Biochemist: The target is a redoxin domain-containing protein from Paenibacillus: MKNVENGQKIGELIPDKSYITQHNTTLNLRAIRKRKVLFFISLHCVRCIDLLPEIKKVREPNTEILLFSSADQEDLQELDHFFQQKISIVSLSREQAKLDFQVYDYPFCVVADTSHCIYSKGAAYNAVDVMELIHHRGGSKFLKMFGKRI

The starting antibody Fv, numbered sequentially along each chain, is: VH: QVQLQQSGPGLVKPSQTLSLTCGISGDSIPDTIYLDNWLRQSPSRGLEWLGRTIYIEVLFNDYAVSMKSRITINPDTSRNQFSLQLNSVTPEDTAVYYCARLESRGTPTGGSKSQVWGRGTLVTVSS VL: QSVLTQPPSASGTPGQRVTISCSGSSSNIGSFDVNWYQQVPGKPPKLLIYYDDSRPSGVSDRFSGSKSGTSASLAISGLQSEDEADYYCEAPDSDDLSTVFGGGTKLTVL

Here is the predicted structure of the unmutated complex.
Amino acid sequence: MKNVENGQKIGELIPDKSYITQHNTTLNLRAIRKRKVLFFISLHCVRCIDLLPEIKKVREPNTEILLFSSADQEDLQELDHFFQQKISIVSLSREQAKLDFQVYDYPFCVVADTSHCIYSKGAAYNAVDVMELIHHRGGSKFLKMFGKRI
Amino acid sequence: QVQLQQSGPGLVKPSQTLSLTCGISGDSIPDTIYLDNWLRQSPSRGLEWLGRTIYIEVLFNDYAVSMKSRITINPDTSRNQFSLQLNSVTPEDTAVYYCARLESRGTPTGGSKSQVWGRGTLVTVSS
Amino acid sequence: QSVLTQPPSASGTPGQRVTISCSGSSSNIGSFDVNWYQQVPGKPPKLLIYYDDSRPSGVSDRFSGSKSGTSASLAISGLQSEDEADYYCEAPDSDDLSTVFGGGTKLTVL
């Protein structure tokens, strides 16, 4: 069975697409003039739940954090409360995550620059992993894509 | 060292509400994520997850979508317990009901996980 | 009619290695971590493996988990009589918006 690379390729642009947030507002990803850190999670996934407090610890200037979850609107309200309304949260089905971002495995993190170009991506399980992804330039996590599943 | 004590009636009439309580004994550990689950097991359906309370600084619930219209899980931290209510039961809800706590210490950076289950409560919904 | 498919039974003799398979889909095992549970008759389930291949404290290293594609496997090496139990796999499922279990495998130690 062939392994599918997780996430859009480095150098691609994030989708030119609008999403509905937990507040029923429209969010256009390409209107954000900051670095974008996109997390893909599910509340039924224990490893994803374990990541939530770690996302909350991420501090980086000129950076927008966005959370995509396959949860319904009621569950997004609980996440919004946990994050103290400080991040944008989008309900995104597994099929939409595949179509829009080519994300197949969870949890996952994608980092795009102010020009919307993806420059880093990978599985992230704690705040250290996230900071390494944010500060890693020129590709996937340090250990090369050839010997590592993402 | 955490132990779970289940209580509640073993016989419920159709259309009534099934109510169970899970008491938690043992100390809270700082920087720990708690997932407090309700599950059930029957010969016809096997193991089913019903829902959980997630404790990560605050408490919030997560239900199986199929159960959302009938289920409520009520955490009660002052009594160190959590309860299950399942409305409008039918004979298909007959099962052994379990509560279970999953702990994730030192989250998520490599602390060990541990899980403790209650002994189970057979609930019969008689027609 | 479990969402995750396991063989209903498995057997081995003491000292053998036995594997138990769990077959799912892209909406569950293909997207998320797999957990495994051991249930000794008359007792509640016990967490055996989490995050595909991690063991809780107190679980023997004779138990190992692995995953490939949409399938997972539990291996038990050095089989012992006390390993006689039912074994269940479990994974989140993004289509059912739930977590789902396999039907269980009854392991007999001959």

Structural biologist: All structures and binding effects here are model predictions, and experiments might show something different.

Biochemist: The first design makes VH K113H and VL D52S. K113, in CDR-H3, forms a salt bridge with target D50, while D52 has no lasting contact. What happens?

Structural biologist: Predicted affinity is higher, so this becomes the baseline. H113 hydrogen bonds to D50, and S52 stays free. A neutral partner may be enough for D50, though either change could explain the gain.

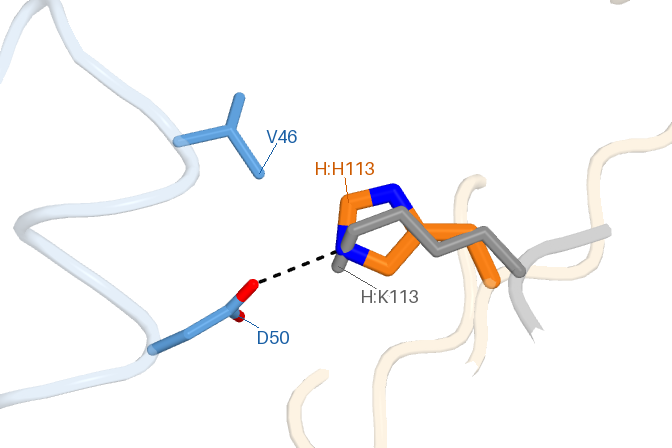
VH K113H near target V46 and D50, with the old side chain gray, the new one orange and target residues blue. The close-ups each come from a single predicted structure, whose polar contacts are dashed; only those that persist from model to model count as bonds in the text.

Biochemist: What about VH I56A and S104G? I56, in CDR-H2, rests against target L52 and F82, and S104 hydrogen bonds to target D50.

Structural biologist: The pair is computed to be unfavorable. A56 only grazes F82, and G104 has no hydroxyl to offer. Losing hydrophobic cover, a hydrogen bond or both probably costs binding.

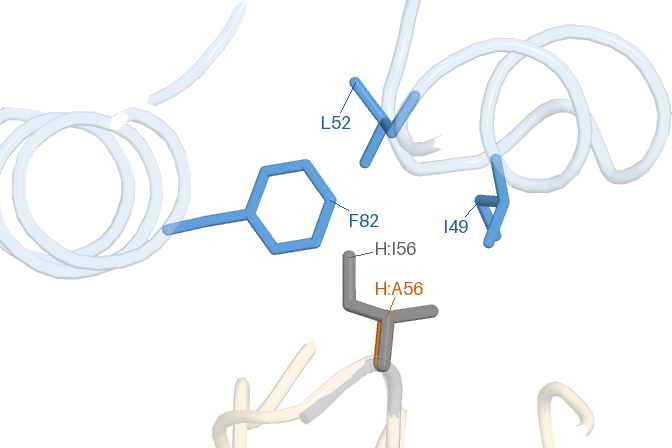
VH I56A beside target I49, L52 and F82.

Biochemist: Next come VH F60L and S114D. F60 lies against target E78 and L79, while S114 holds nothing.

Structural biologist: They are predicted to be tolerated, and the baseline stays. L60 keeps those neighbors and adds target L43 and D75; D114 finds no partner. The aromatic ring seems dispensable.

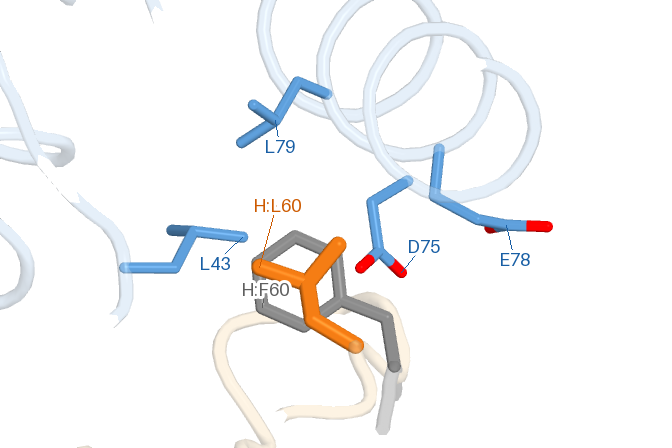
VH F60L among target L43, D75, E78 and L79.

Biochemist: And VL G30L with Y51T? G30 brushes target Y104 and D105. Y51, in CDR-L2, leans on target R47 and hydrogen bonds to D50.

Structural biologist: Predicted affinity is lower. L30 just skims D105, and T51 hydrogen bonds to R47 but loses D50. Threonine is probably too short to span both, though leucine may also strain CDR-L1.

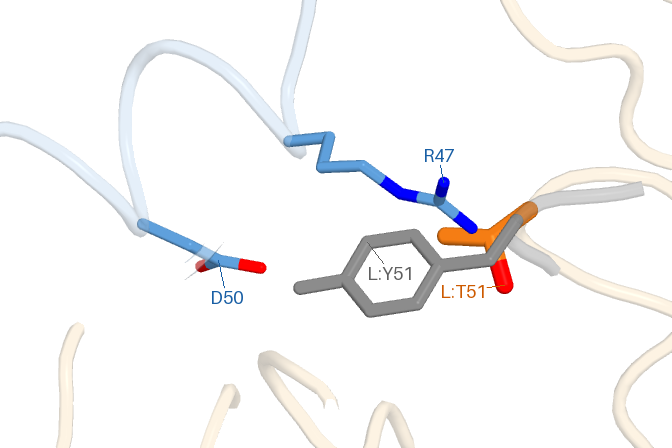
VL Y51T with target R47 and D50.

Biochemist: Suppose we take VH I54G and VL P92I. I54 contacts target I49, and P92, in CDR-L3, sits against target H44 and C45.

Structural biologist: That is predicted to be severely damaging. No reliable binding arrangement emerges, so the new contacts are unknown. Removing a hydrophobic side chain and a loop-stiffening proline could each disturb the fit.

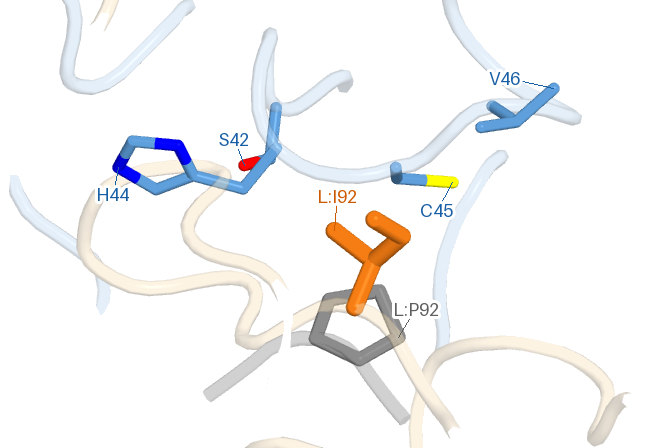
VL P92I, with the variant laid onto the earlier design's pose, near target S42, H44, C45 and V46.

Biochemist: How about VH E57M and VL Y51E? E57 pairs with target K56 and touches F82, and Y51 spans target R47 and D50.

Structural biologist: Predicted affinity is much lower. M57 loses the salt bridge. E51 forms one with R47 but puts negative charge near D50, so repulsion plausibly replaces a helpful hydrogen bond.

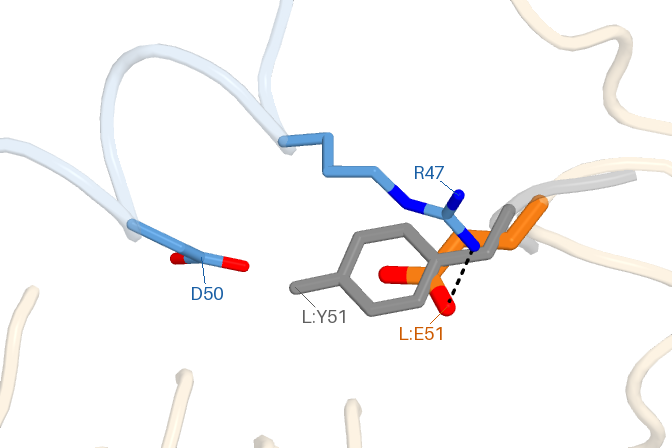
VL Y51E next to target R47 and D50.

Biochemist: Now consider VH L35V and I56S. L35, in CDR-H1, touches target V46, and I56 covers target L52 and F82.

Structural biologist: These are computed to be strongly unfavorable, and the complex cannot be placed with confidence. Both side chains shrink and one turns polar, which probably leaves the target's hydrophobic surface poorly covered.

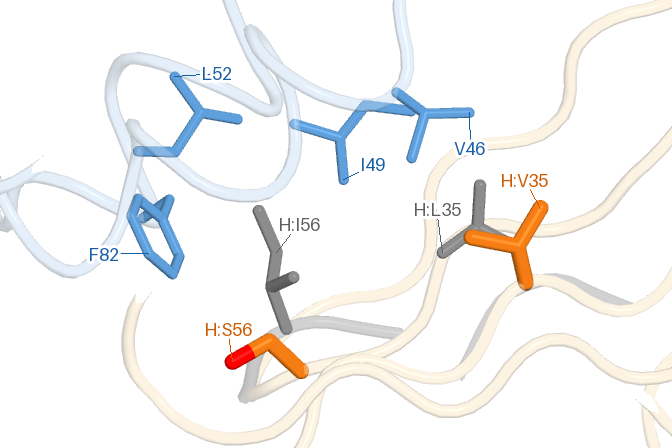
VH I56S and L35V with target V46, I49, L52 and F82.

Biochemist: What of VH I56F, at that same patch, with VL S31N? S31 hydrogen bonds to the backbone of target Y104, and its own backbone pairs with that of Y106.

Structural biologist: The design is predicted to be damaging. F56 retains L52 and F82 and adds target P53. N31 keeps the Y106 bond but merely rests against Y104, and VL P92 loses target C45. Extra bulk at either site may unsettle the fit.

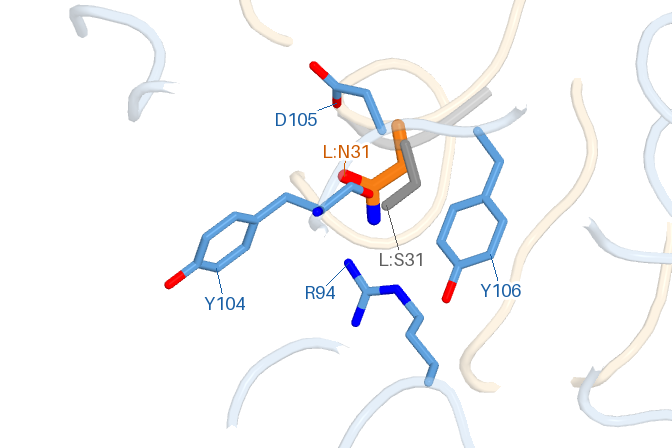
VL S31N near target R94, Y104, D105 and Y106.

Biochemist: VH E57M returns, now with VL F32Q. E57 pairs with target K56, and F32 nestles against target S42, C45 and Y106.

Structural biologist: Predicted affinity drops. M57 makes no lasting contact, while Q32 hydrogen bonds to S42 and keeps Y106 but loses C45. Both designs with M57 suffer, suggesting the salt bridge matters, though neither isolates it.

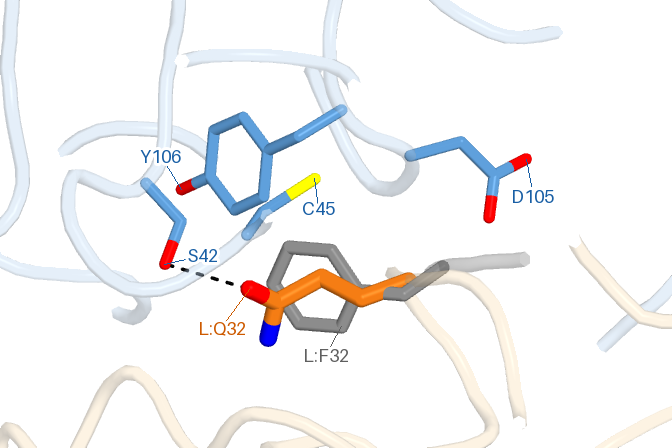
VL F32Q among target S42, C45, D105 and Y106.

Biochemist: Then VH I56L and VL D33H? I56 meets target L52 and F82, and D33 forms a salt bridge with target R47.

Structural biologist: This combination is computed to be unfavorable, and the binder shifts. L56 adds target I49 and P53, but H33 leaves R47 to hydrogen bond with target D105, and VL S31 loses its bonds to the target backbone. The lost charge pair may have anchored CDR-L1.

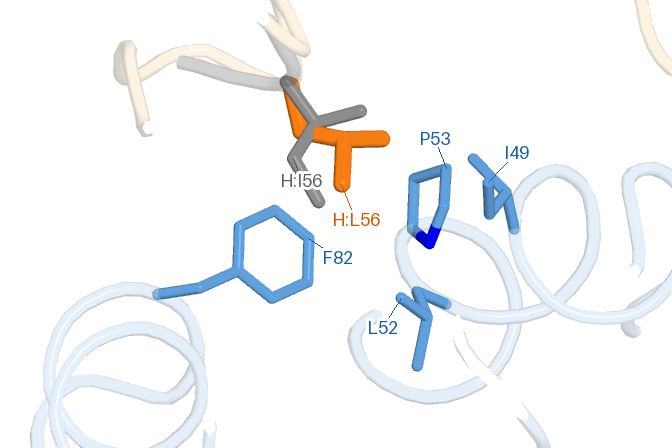
VH I56L beside target I49, L52, P53 and F82.

Biochemist: What do VH N61P and P108I do? N61 grazes target D75, and the backbone of P108 hydrogen bonds to target N126.

Structural biologist: Predicted affinity is about the same, so neither is kept. P61 still grazes D75, and I108 makes no stable contact. The N126 bond appears to contribute little.

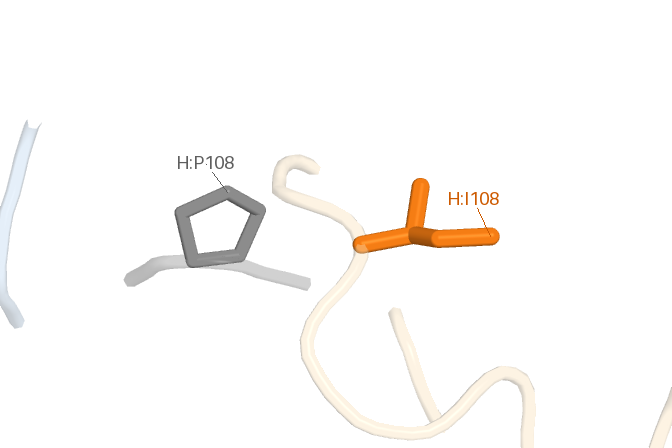
VH P108I, with the old binder laid onto the new pose and no target residue close enough to draw.

Biochemist: Take VH G111N and VL S98A. G111, in CDR-H3, has no regular partner, and S98 lightly brushes target H44.

Structural biologist: They are predicted to be advantageous, and both enter the baseline. N111 lies against target D50 and hydrogen bonds to it, while A98 settles against H44. Another neutral donor plausibly suits that carboxylate, though alanine's closer fit may also help.

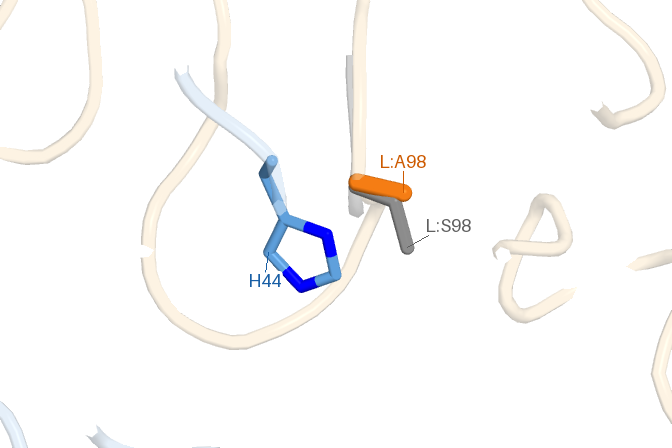
VL S98A beside target H44.

Biochemist: And VL G30S with S94N? G30 skims target Y104 and D105, and S94 touches and hydrogen bonds to target R94.

Structural biologist: The computed affinity hardly moves, leaving the baseline in place. S30 brushes D105, and N94 stays against R94 but hydrogen bonds to target S70 instead. It looks like an even trade.

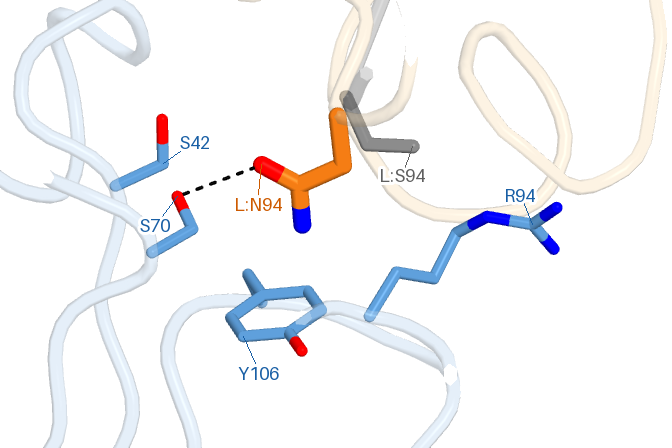
VL S94N near target S42, S70, R94 and Y106.

Biochemist: What about VH L35F with F60L? L35 touches target V46, and F60 now contacts target L43, D75, E78 and L79.

Structural biologist: The pair is computed to be favorable and becomes the baseline. F35 spans V46 and target I49, while L60 retains only E78. Nearby, VH V58 gains target F82, and VH K68 pairs with target D72. F60L was tolerated earlier, which points toward better hydrophobic cover by F35, although that background differed.

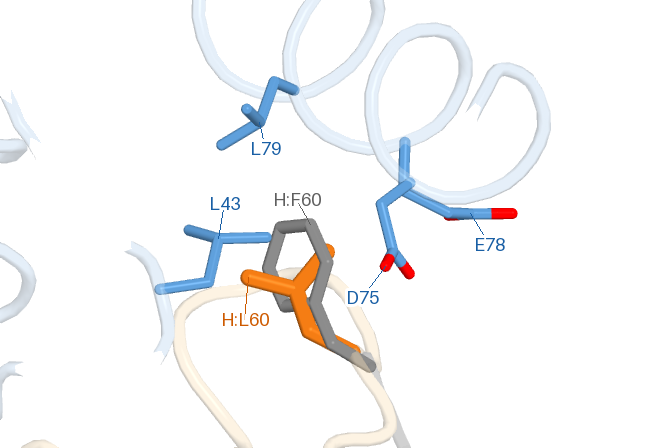
VH F60L with target L43, D75, E78 and L79.

Biochemist: How do VH G106K and VL L97E fare? G106 has no settled contact, and L97 leans on target H44.

Structural biologist: They are predicted to be tolerated, and are not carried forward. K106 forms a salt bridge with target E54 but lies near target K57, so attraction and repulsion may cancel. E97 swaps nonpolar contact with H44 for a hydrogen bond.

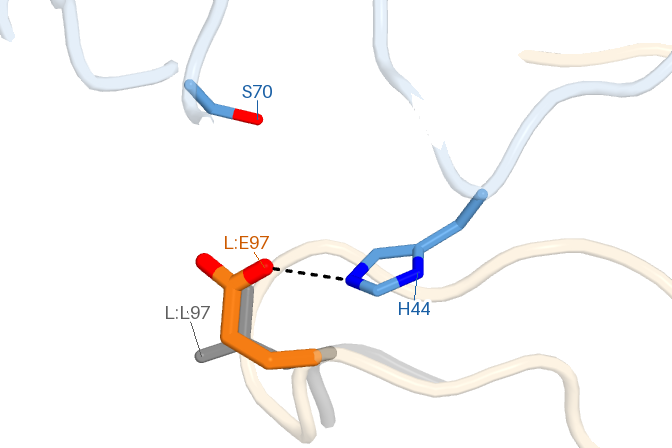
VL L97E near target H44 and S70.

Biochemist: And VL S31A with S94G? S31 bonds to the backbone of target Y104 and Y106, and S94 rests against target R94.

Structural biologist: Predicted affinity is essentially unchanged, so the baseline stands. A31 loses the Y104 bond but keeps the backbone pairing with Y106, and G94 scarcely reaches R94. Neither hydroxyl seems essential.

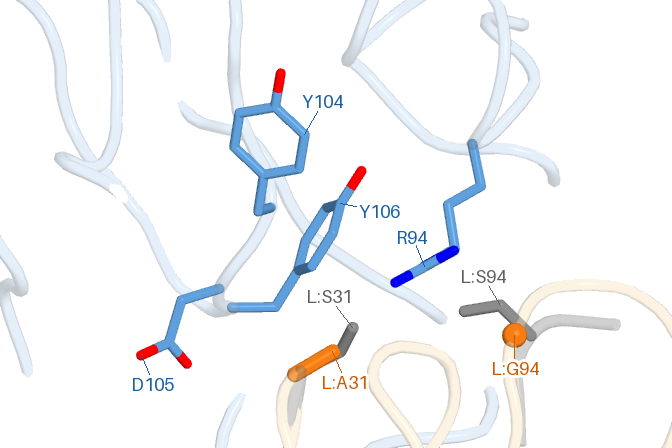
VL S31A and S94G with target R94, Y104, D105 and Y106.

Biochemist: Which design is best overall?

Structural biologist: The one with VH L35F, F60L, G111N and K113H plus VL D52S and S98A. Its modelled interface is confident, and its predicted affinity is much higher than at the start: VH: QVQLQQSGPGLVKPSQTLSLTCGISGDSIPDTIYFDNWLRQSPSRGLEWLGRTIYIEVLLNDYAVSMKSRITINPDTSRNQFSLQLNSVTPEDTAVYYCARLESRGTPTGNSHSQVWGRGTLVTVSS VL: QSVLTQPPSASGTPGQRVTISCSGSSSNIGSFDVNWYQQVPGKPPKLLIYYSDSRPSGVSDRFSGSKSGTSASLAISGLQSEDEADYYCEAPDSDDLATVFGGGTKLTVL

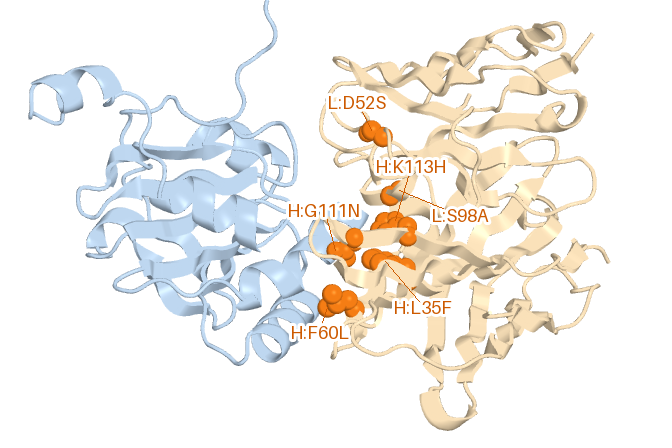
The final complex, with the target pale blue, the binder pale orange and side chains that differ from the start as orange spheres.

Biochemist: So what does this target want from a binder?

Structural biologist: The changes came in pairs, so individual roles are inferred. The predictions favor hydrophobic cover over target V46, I49, L52 and F82, from phenylalanine at VH 35 and isoleucines at VH 54 and 56. Target D50 suits hydrogen bond donors: VH S104, N111 and H113, and VL Y51. Acidic VH E57 and VL D33 complement target K56 and R47, while VL F32 and P92 fit around target C45.

There is more freedom at VH 60, 61 and 108 and VL 94 and 97, and VL 31 accepts a small residue that preserves the backbone pairing. The predictions argue against shrinking the central hydrophobic side chains, replacing VH I56 even with other large ones, removing those acidic partners, or placing negative charge beside target D50.